# Mutating a minibinder against a GNAT family N-acetyltransferase

The starting design is an 82-residue minibinder that lays a three-stranded sheet against its target, a GNAT family N-acetyltransferase from Pseudomonadota.

Starting design: DEARRIALELAEALVAGDAERAEALVKRLEAEFRPPFRFPSKKKRKRFVEIMNVGGYSIVLYIIVEGGQVSVYPIDVRRLDQ

Target: MQYLIDELSAEFNKKSFKSTSAELTNYFARLVSQDIKRNLAKCYVLATEDKNVIGYYTLSSSAIPINVLPAKIYQKLRYNLFPVALIGRLAIDENHQGKGLGSVLLFDAIERVKKNSLGTAAIVVTAKDDNAQQFYEHFGFRAFEEKINGRTMLFYPLSTVFNVLNQ

Predicted complex (target, then binder):
Amino acid sequence: MQYLIDELSAEFNKKSFKSTSAELTNYFARLVSQDIKRNLAKCYVLATEDKNVIGYYTLSSSAIPINVLPAKIYQKLRYNLFPVALIGRLAIDENHQGKGLGSVLLFDAIERVKKNSLGTAAIVVTAKDDNAQQFYEHFGFRAFEEKINGRTMLFYPLSTVFNVLNQ
Amino acid sequence: DEARRIALELAEALVAGDAERAEALVKRLEAEFRPPFRFPSKKKRKRFVEIMNVGGYSIVLYIIVEGGQVSVYPIDVRRLDQ
Repeated sequence: MQYLIDELSAEFNKKSFKSTSAELTNYFARLVSQDIKRNLAKCYVLATEDKNVIGYYTLSSSAIPINVLPAKIYQKLRYNLFPVALIGRLAIDENHQGKGLGSVLLFDAIERVKKNSLGTAAIVVTAKDDNAQQFYEHFGFRAFEEKINGRTMLFYPLSTVFNVLNQ
Repeated sequence: DEARRIALELAEALVAGDAERAEALVKRLEAEFRPPFRFPSKKKRKRFVEIMNVGGYSIVLYIIVEGGQVSVYPIDVRRLDQ
């Protein structure tokens, strides 16, 4: 079984996509195009050979206040805002789950951030529940202690400044 | 075929945690995939996902094709008959 991953464009059929989350389904169907047009996010899709979308994620540049990090990190840095990439949303079609495709999209996002032309110290996500948190932690994401709107925020370190956290 | 044989050995090495053998098998698999991933597109880099069911394993491969070169990254492996 073969799929492609590419930036969302008019060649892809968005209409068949349905995740188990109504919020993520509605975002892709109704909201993502405006975010792209306004340059607030890029959207990458996982698609069949017939260009039917079966998964997507969004990627945006972002920053986090340095004081949400442990002091032993920010005491060595000259930054007030820590440059990060945000995976704002990640979803797999409800009929394509259980095949490791969410892991593929996450790997694709990490590889794209590693090769981008911007200084990016970490990738950040929010987890809606414990299952999502366990998924990200399996990939090497680490949770912040703070929650955002009742959701755990996690980061994937890209900079060696985080090595002090490994002891 | 040869790609499926290599993919089975790769799945076994990954489950066993044999990183050195897995790395060698990935390189063999990259050479095996070279011709089938050529495209008429003018894009310099293409990204694909292949799910292979071999010998009771499911293996998920993330594939980059750039400038005639193929890079293969095993993302997930699992036993199917559980």

The binder's first strand pairs with the target's N-terminal strand, through backbone hydrogen bonds from Arg47, Val49 and Ile51 to target Ile5, Tyr3 and Met1. Tyr62 on the second strand, with Tyr73 and Ile75 on the third, covers the helix bearing target Val104, Phe107 and Asp108.

All structures and changes in binding here are predictions, not measurements. Each round starts from the working design, the best so far. Residues belong to the binder unless marked as the target's.

## Round 1

Mutating Phe37 to Met and Arg47 to Ser weakens the modelled interaction. On the first strand, serine keeps the backbone bond to target Ile5, but offers target Asp108 only a hydrogen bond where arginine makes a salt bridge. That is the likelier cause, since loop residue Phe37 only grazes the target.

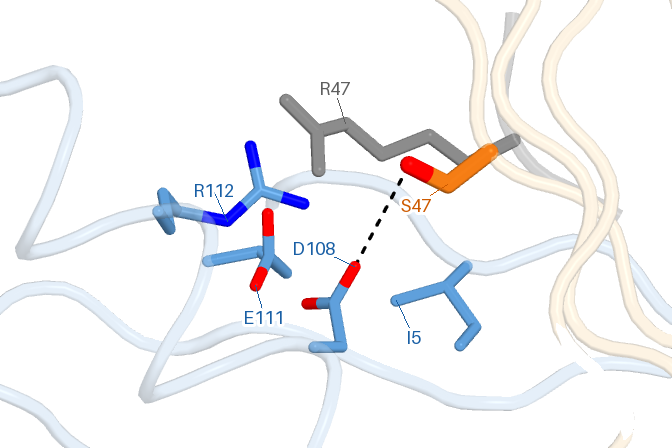
Arg47 to Ser near target Ile5, Asp108 and Arg112, with the old side chain gray, the new one orange and target residues blue. The close-ups each come from a single predicted structure, whose polar contacts are dashed; the discussion ignores those that don't recur across predictions.

## Round 2

Lys43 to Asn with Asp76 to Gln gives a large predicted loss. Beforehand, loop residue Lys43 forms a salt bridge with target Asp6, and third-strand Asp76 brushes target Gly100. The mutant cannot be placed reliably on the target, so its contacts offer no explanation.

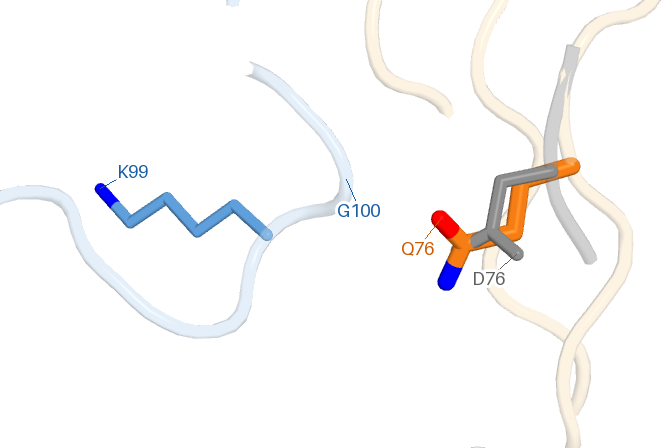
Asp76 to Gln beside target Lys99 and Gly100.

## Round 3

With Asp1 to Ser and Ile64 to Leu, predicted binding is improved, and both enter the working design. Position 1 stays out of contact, while second-strand Leu64 now just reaches target Lys115. Nearby, Glu66 gains a salt bridge to that lysine, and Asp76 settles against target Gly100, so the benefit may be indirect.

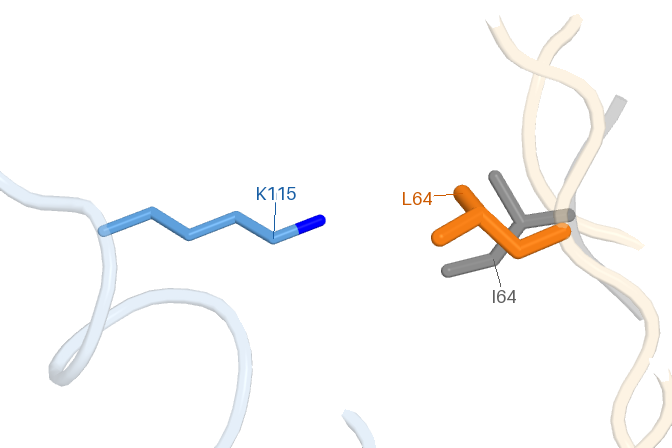
Ile64 to Leu beside target Lys115.

## Round 4

Phe48 to Ala and Val49 to Pro are predicted to destabilize the complex greatly. Proline fills the same hydrophobic patch as valine, but has no amide hydrogen, and the backbone bond to target Tyr3 disappears. Broken strand pairing probably dominates, as position 48 makes only light contact before and after.

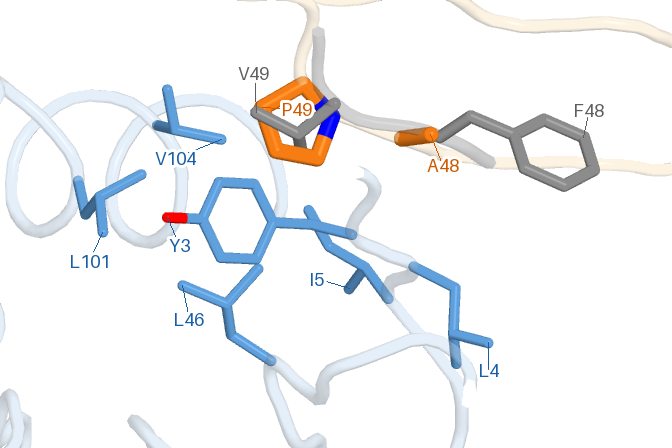
Val49 to Pro and Phe48 to Ala against target Tyr3, Leu4, Ile5, Leu46 and Val104.

## Round 5

Phe37 to Tyr, Met52 to Phe, Asn53 to Asp and Val60 to Thr bring a predicted gain and are carried forward. First-strand Asp53 makes a new salt bridge with target Lys99, whose backbone also hydrogen-bonds to second-strand Thr60. Tyr37 and Phe52 have no lasting contact. Polar partners plausibly suit this target loop, though no mutation is tested alone.

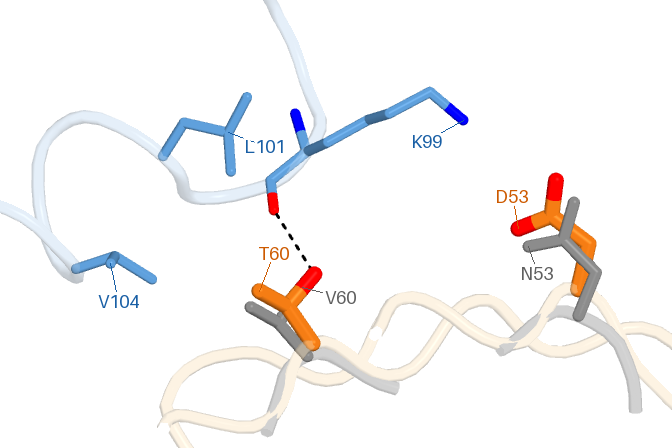
Val60 to Thr and Asn53 to Asp near target Lys99, Leu101 and Val104.

## Round 6

The combination of Phe39 to Gly, Gly56 to Pro, Tyr62 to Phe and Ile75 to Met is predicted to be harmful. Phe62 preserves the ring's packing but lacks the hydroxyl that bonds to target Asp108. Met75 keeps isoleucine's contacts and adds target Phe139. The missing hydrogen bond may matter, as may the two loop mutations or the loss of Asp53's salt bridge.

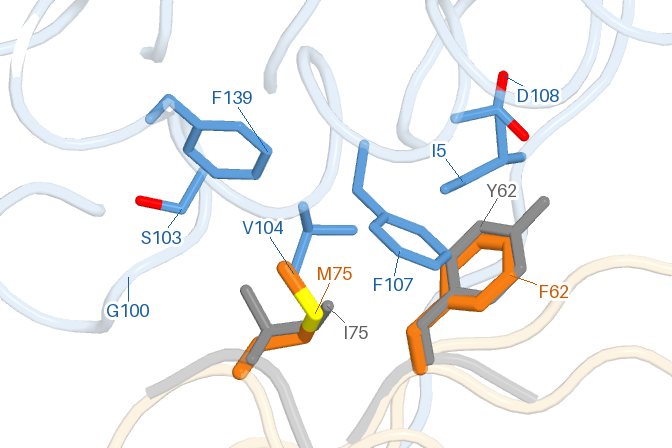
Tyr62 to Phe and Ile75 to Met near target Ile5, Phe107, Asp108 and Phe139.

## Round 7

After Phe48 to Asn, Glu50 to Pro, Tyr62 to Met and Asp76 to Gln, the modelled interaction gets much weaker. Asn48 lets go of target Leu4, Pro50 loses the hydrogen bond to target Gln2, and Met62 neither reaches target Ile5 nor hydrogen-bonds to target Asp108. The damage seems spread over both the strand pairing and the helix face.

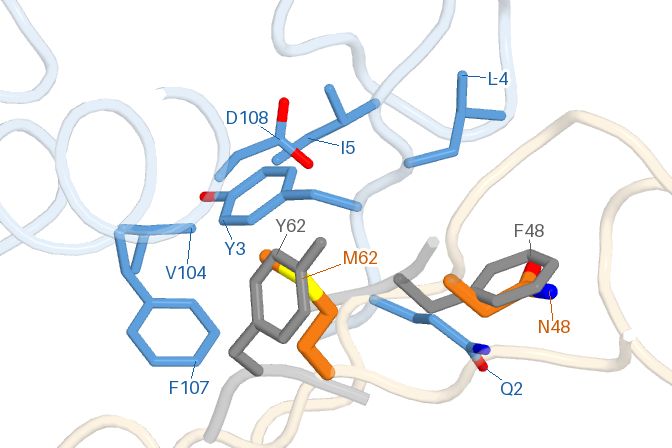
Tyr62 to Met and Phe48 to Asn near target Leu4, Ile5, Phe107 and Asp108.

## Round 8

Phe39 to Asn and Ile75 to Glu sharply reduce predicted binding. Glu75 still lies against target Val104 and Phe107, putting a charge on a hydrophobic surface where shedding water is probably costly. In the loop, position 39 loses a faint contact and Arg45 parts from target Leu4 and Glu11.

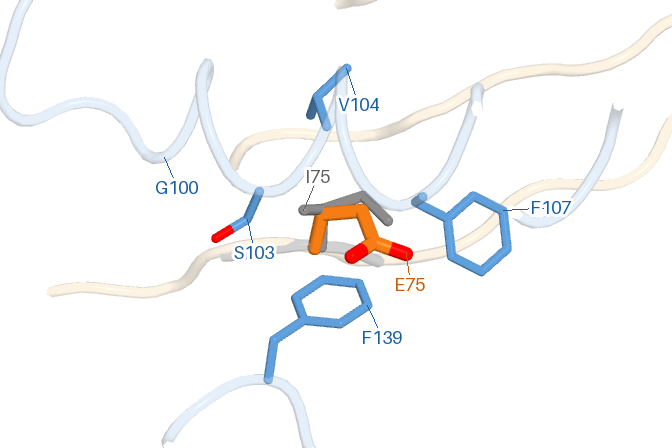
Ile75 to Glu near target Ser103, Val104 and Phe107.

## Round 9

Glu23 to Ala and Pro36 to Ser leave predicted binding essentially unchanged and are not kept. Neither position, one in the second helix and one in a loop, holds a contact with the target before or after, which fits the outcome.

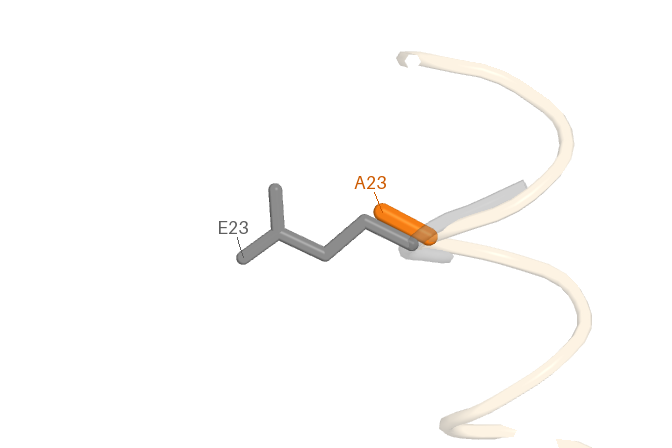
Glu23 to Ala, with no target residue close enough to draw.

## Round 10

Lys27 to Arg and Ser41 to Asp are predicted to stabilize the complex, and the working design takes both. Unlike serine, Asp41 reaches from its loop to form a salt bridge with target Lys51, apparently outweighing the nearby like charge of target Glu11. Helix position 27 stays off the interface, making Asp41 the likelier contributor.

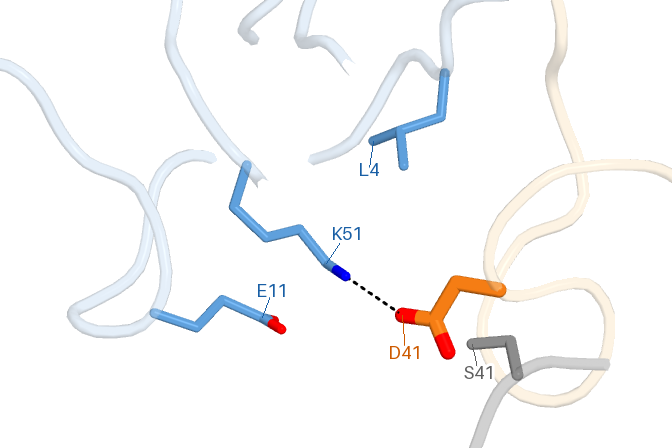
Ser41 to Asp among target Leu4, Glu11 and Lys51.

## Round 11

Phe39 to Ser, Arg45 to Ile, Glu66 to Asp and Arg78 to Lys produce a predicted loss. Isoleucine cannot replace the loop arginine's salt bridges to target Asp6 and Glu11, and the shorter Asp66 no longer pairs with target Lys115. Lys78 retains the hydrogen bond to target Gly98. Lost charge pairing is a plausible cause, although Lys44 picks up target Asp6.

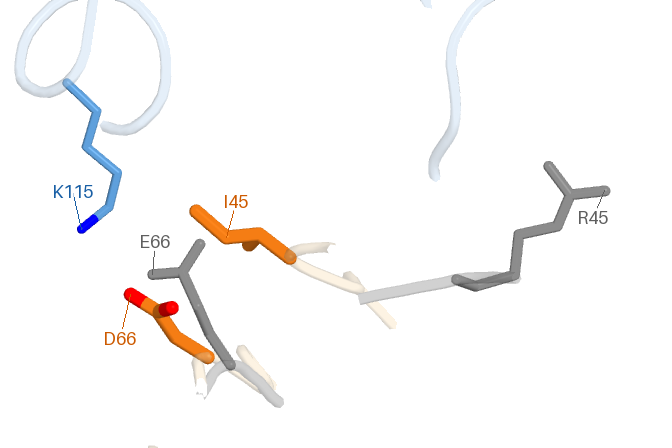
Arg45 to Ile and Glu66 to Asp near target Lys115, with the old binder laid onto the new pose.

## Round 12

Changing Glu50 to Phe and Tyr62 to Val is predicted to be very harmful. Phe50 rests on target Gln2 without hydrogen-bonding to it. Val62 meets target Val104 and Phe107 but falls short of target Ile5 and Asp108. Hydrophobic contact alone seems a poor substitute across this pair of positions.

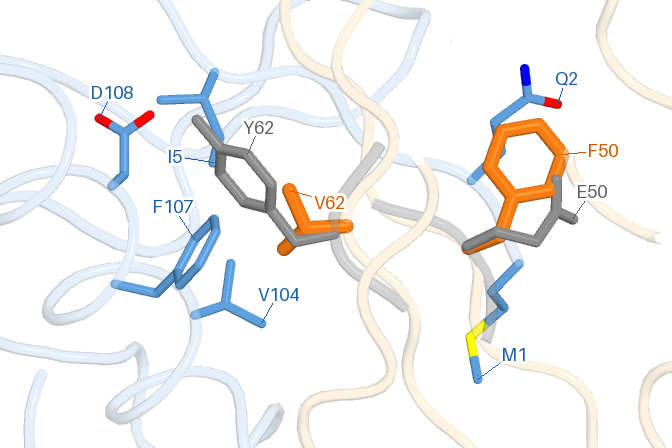
Tyr62 to Val and Glu50 to Phe near target Gln2, Ile5, Phe107 and Asp108.

## Round 13

Phe39 to Trp, Pro40 to Ala, Glu50 to Trp and Tyr62 to Leu make the modelled interaction far weaker. Leu62 holds only target Phe107, and Trp50 gives up target Gln2. Ala40 loses proline's contact with target Gln2 and Glu49, while Arg38 and Asp41 also lose bonds, suggesting that the loop shifts.

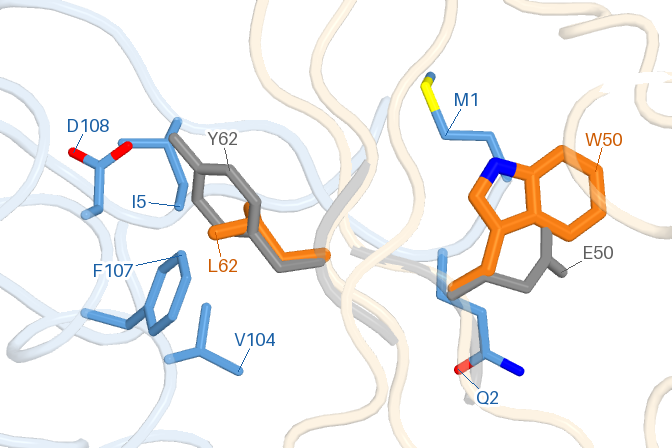
Tyr62 to Leu and Glu50 to Trp near target Met1, Gln2, Phe107 and Asp108.

## Round 14

With Pro40 to Val, Arg47 to Glu, Phe48 to Gln and Asp53 to Leu, predicted binding is greatly reduced. Glu47 keeps its backbone pairing but faces target Asp108 with a like charge, presumably turning attraction into repulsion. Val40 and Leu53 disengage and Gln48 only skims target Leu4, so the cost may be shared.

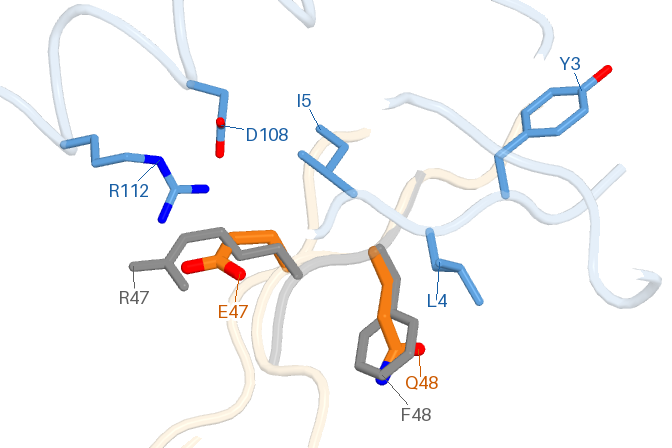
Arg47 to Glu and Phe48 to Gln near target Leu4, Ile5, Asp108 and Arg112.

## Round 15

Arg38 to Glu and Glu66 to Asp are predicted to be harmless but bring no gain, so neither is kept. Their salt bridges to target Glu49 and Lys115 vanish, while loop position 38 keeps its backbone bond to target Gln2. These charge pairs appear dispensable, which points away from Asp66 as the problem in round 11.

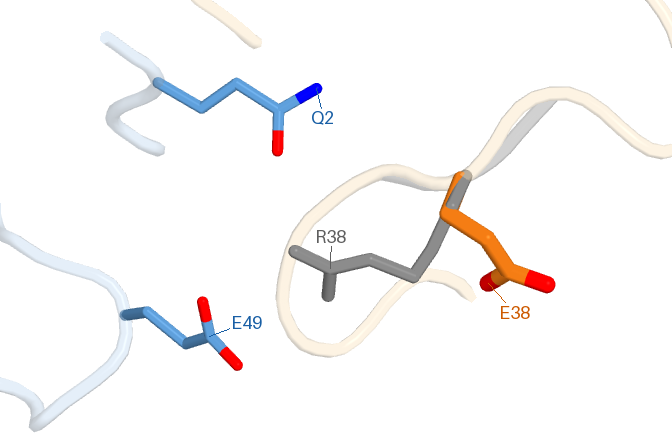
Arg38 to Glu beside target Gln2 and Glu49.

## Round 16

Arg38 to Gln, Tyr62 to Asp, Leu64 to Phe and Tyr73 to His add up to a large predicted loss. Asp62 is left with a glancing contact to target Val104, Phe64 just reaches target Glu111, and Gln38 and His73 lose hold entirely. Stripping both tyrosines from target Phe107 probably accounts for much of the effect.

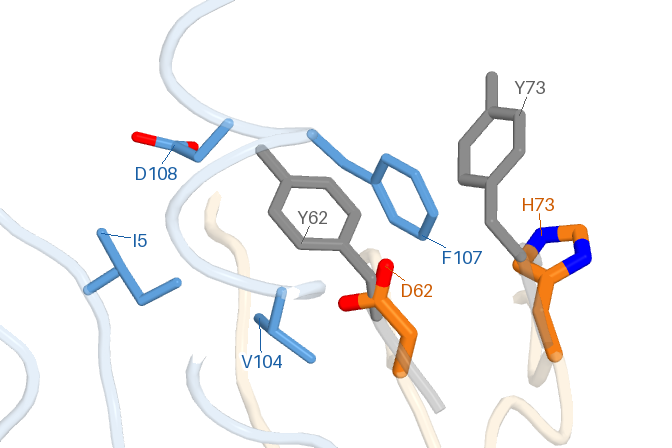
Tyr62 to Asp and Tyr73 to His near target Ile5, Val104, Phe107 and Asp108.

## Round 17

Thr60 to Val and Asp76 to Glu leave the modelled interaction about as strong, and the working design stands. Val60 loses the hydrogen bond to target Lys99, Asp53 and Ser58 also release that lysine, and Glu76 sits more loosely by target Gly100. This casts doubt on those bonds as the whole explanation for round 5.

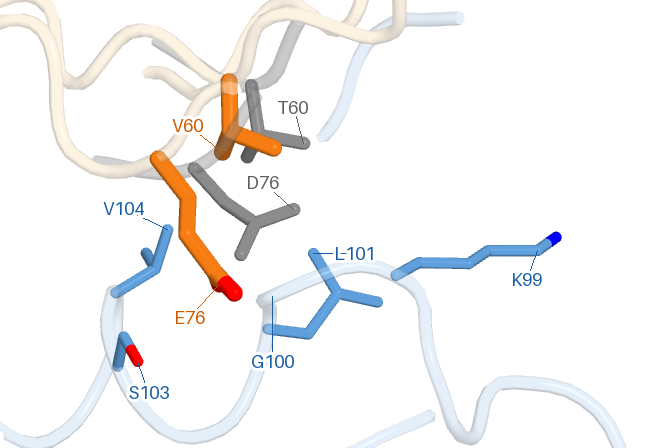
Asp76 to Glu and Thr60 to Val near target Lys99, Gly100, Ser103 and Val104.

## Round 18

Phe39 to Tyr with Pro40 to Phe is predicted to destabilize the complex severely. Neither new ring finds a stable contact, and proline's fit against target Gln2 and Glu49 is gone. Arg38's backbone bond and Asp41's salt bridge go too, suggesting that the rigid proline positions this whole loop.

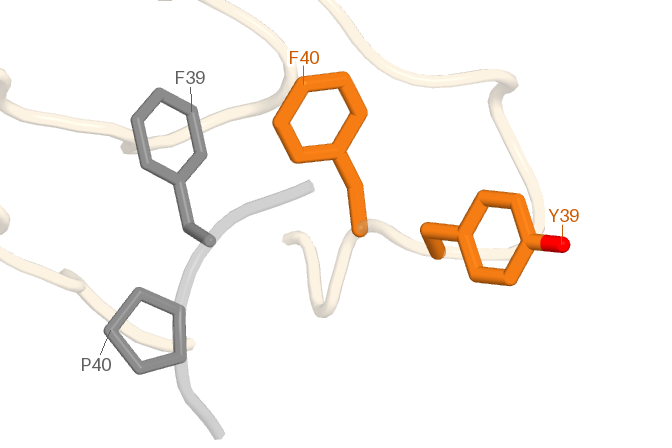
Pro40 to Phe and Phe39 to Tyr, with the old binder laid onto the new pose and no target residue near enough to draw.

## The final design

The best design comes from round 10 and carries the mutations of rounds 3, 5 and 10. Its predicted binding is far better than the starting design's, and its interface is modelled with confidence.

Final design: SEARRIALELAEALVAGDAERAEALVRRLEAEFRPPYRFPDKKKRKRFVEIFDVGGYSITLYILVEGGQVSVYPIDVRRLDQ

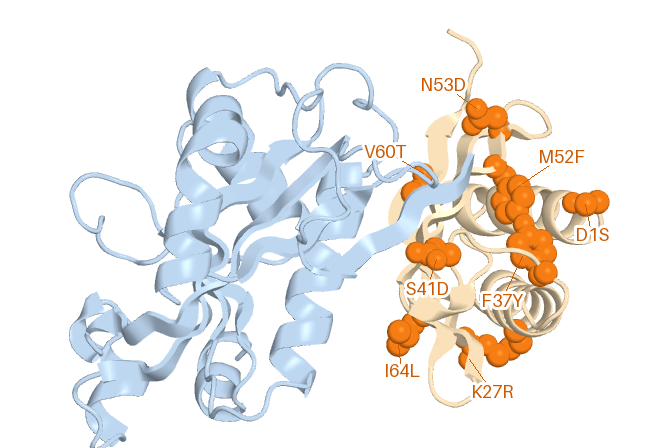
The final complex, with the target pale blue, the binder pale orange and side chains that differ from the start as orange spheres.

## What this target wants from a binder

The predictions favor an edge strand that pairs with the target's N-terminal strand through positions 47, 49 and 51. It carries arginine at 47 for target Asp108, a hydrophobic side chain at 49 and a hydrogen-bonding one at 50 for target Gln2. Over the target helix, they favor tyrosine at 62, which combines packing with a bond to target Asp108, plus an aromatic ring at 73 and a hydrophobic residue at 75.

In the loop, the preferred set is Pro40 for shape, Asp41 for target Lys51 and Arg45 for target Asp6 and Glu11. The salt bridges from 38 and 66 and the bonds to target Lys99 look more negotiable.

Since mutations always come in groups here, these assignments are inferences. The predictions argue against proline in the pairing strand, acidic residues at 47, 62 or 75, and replacing Pro40 or Tyr62.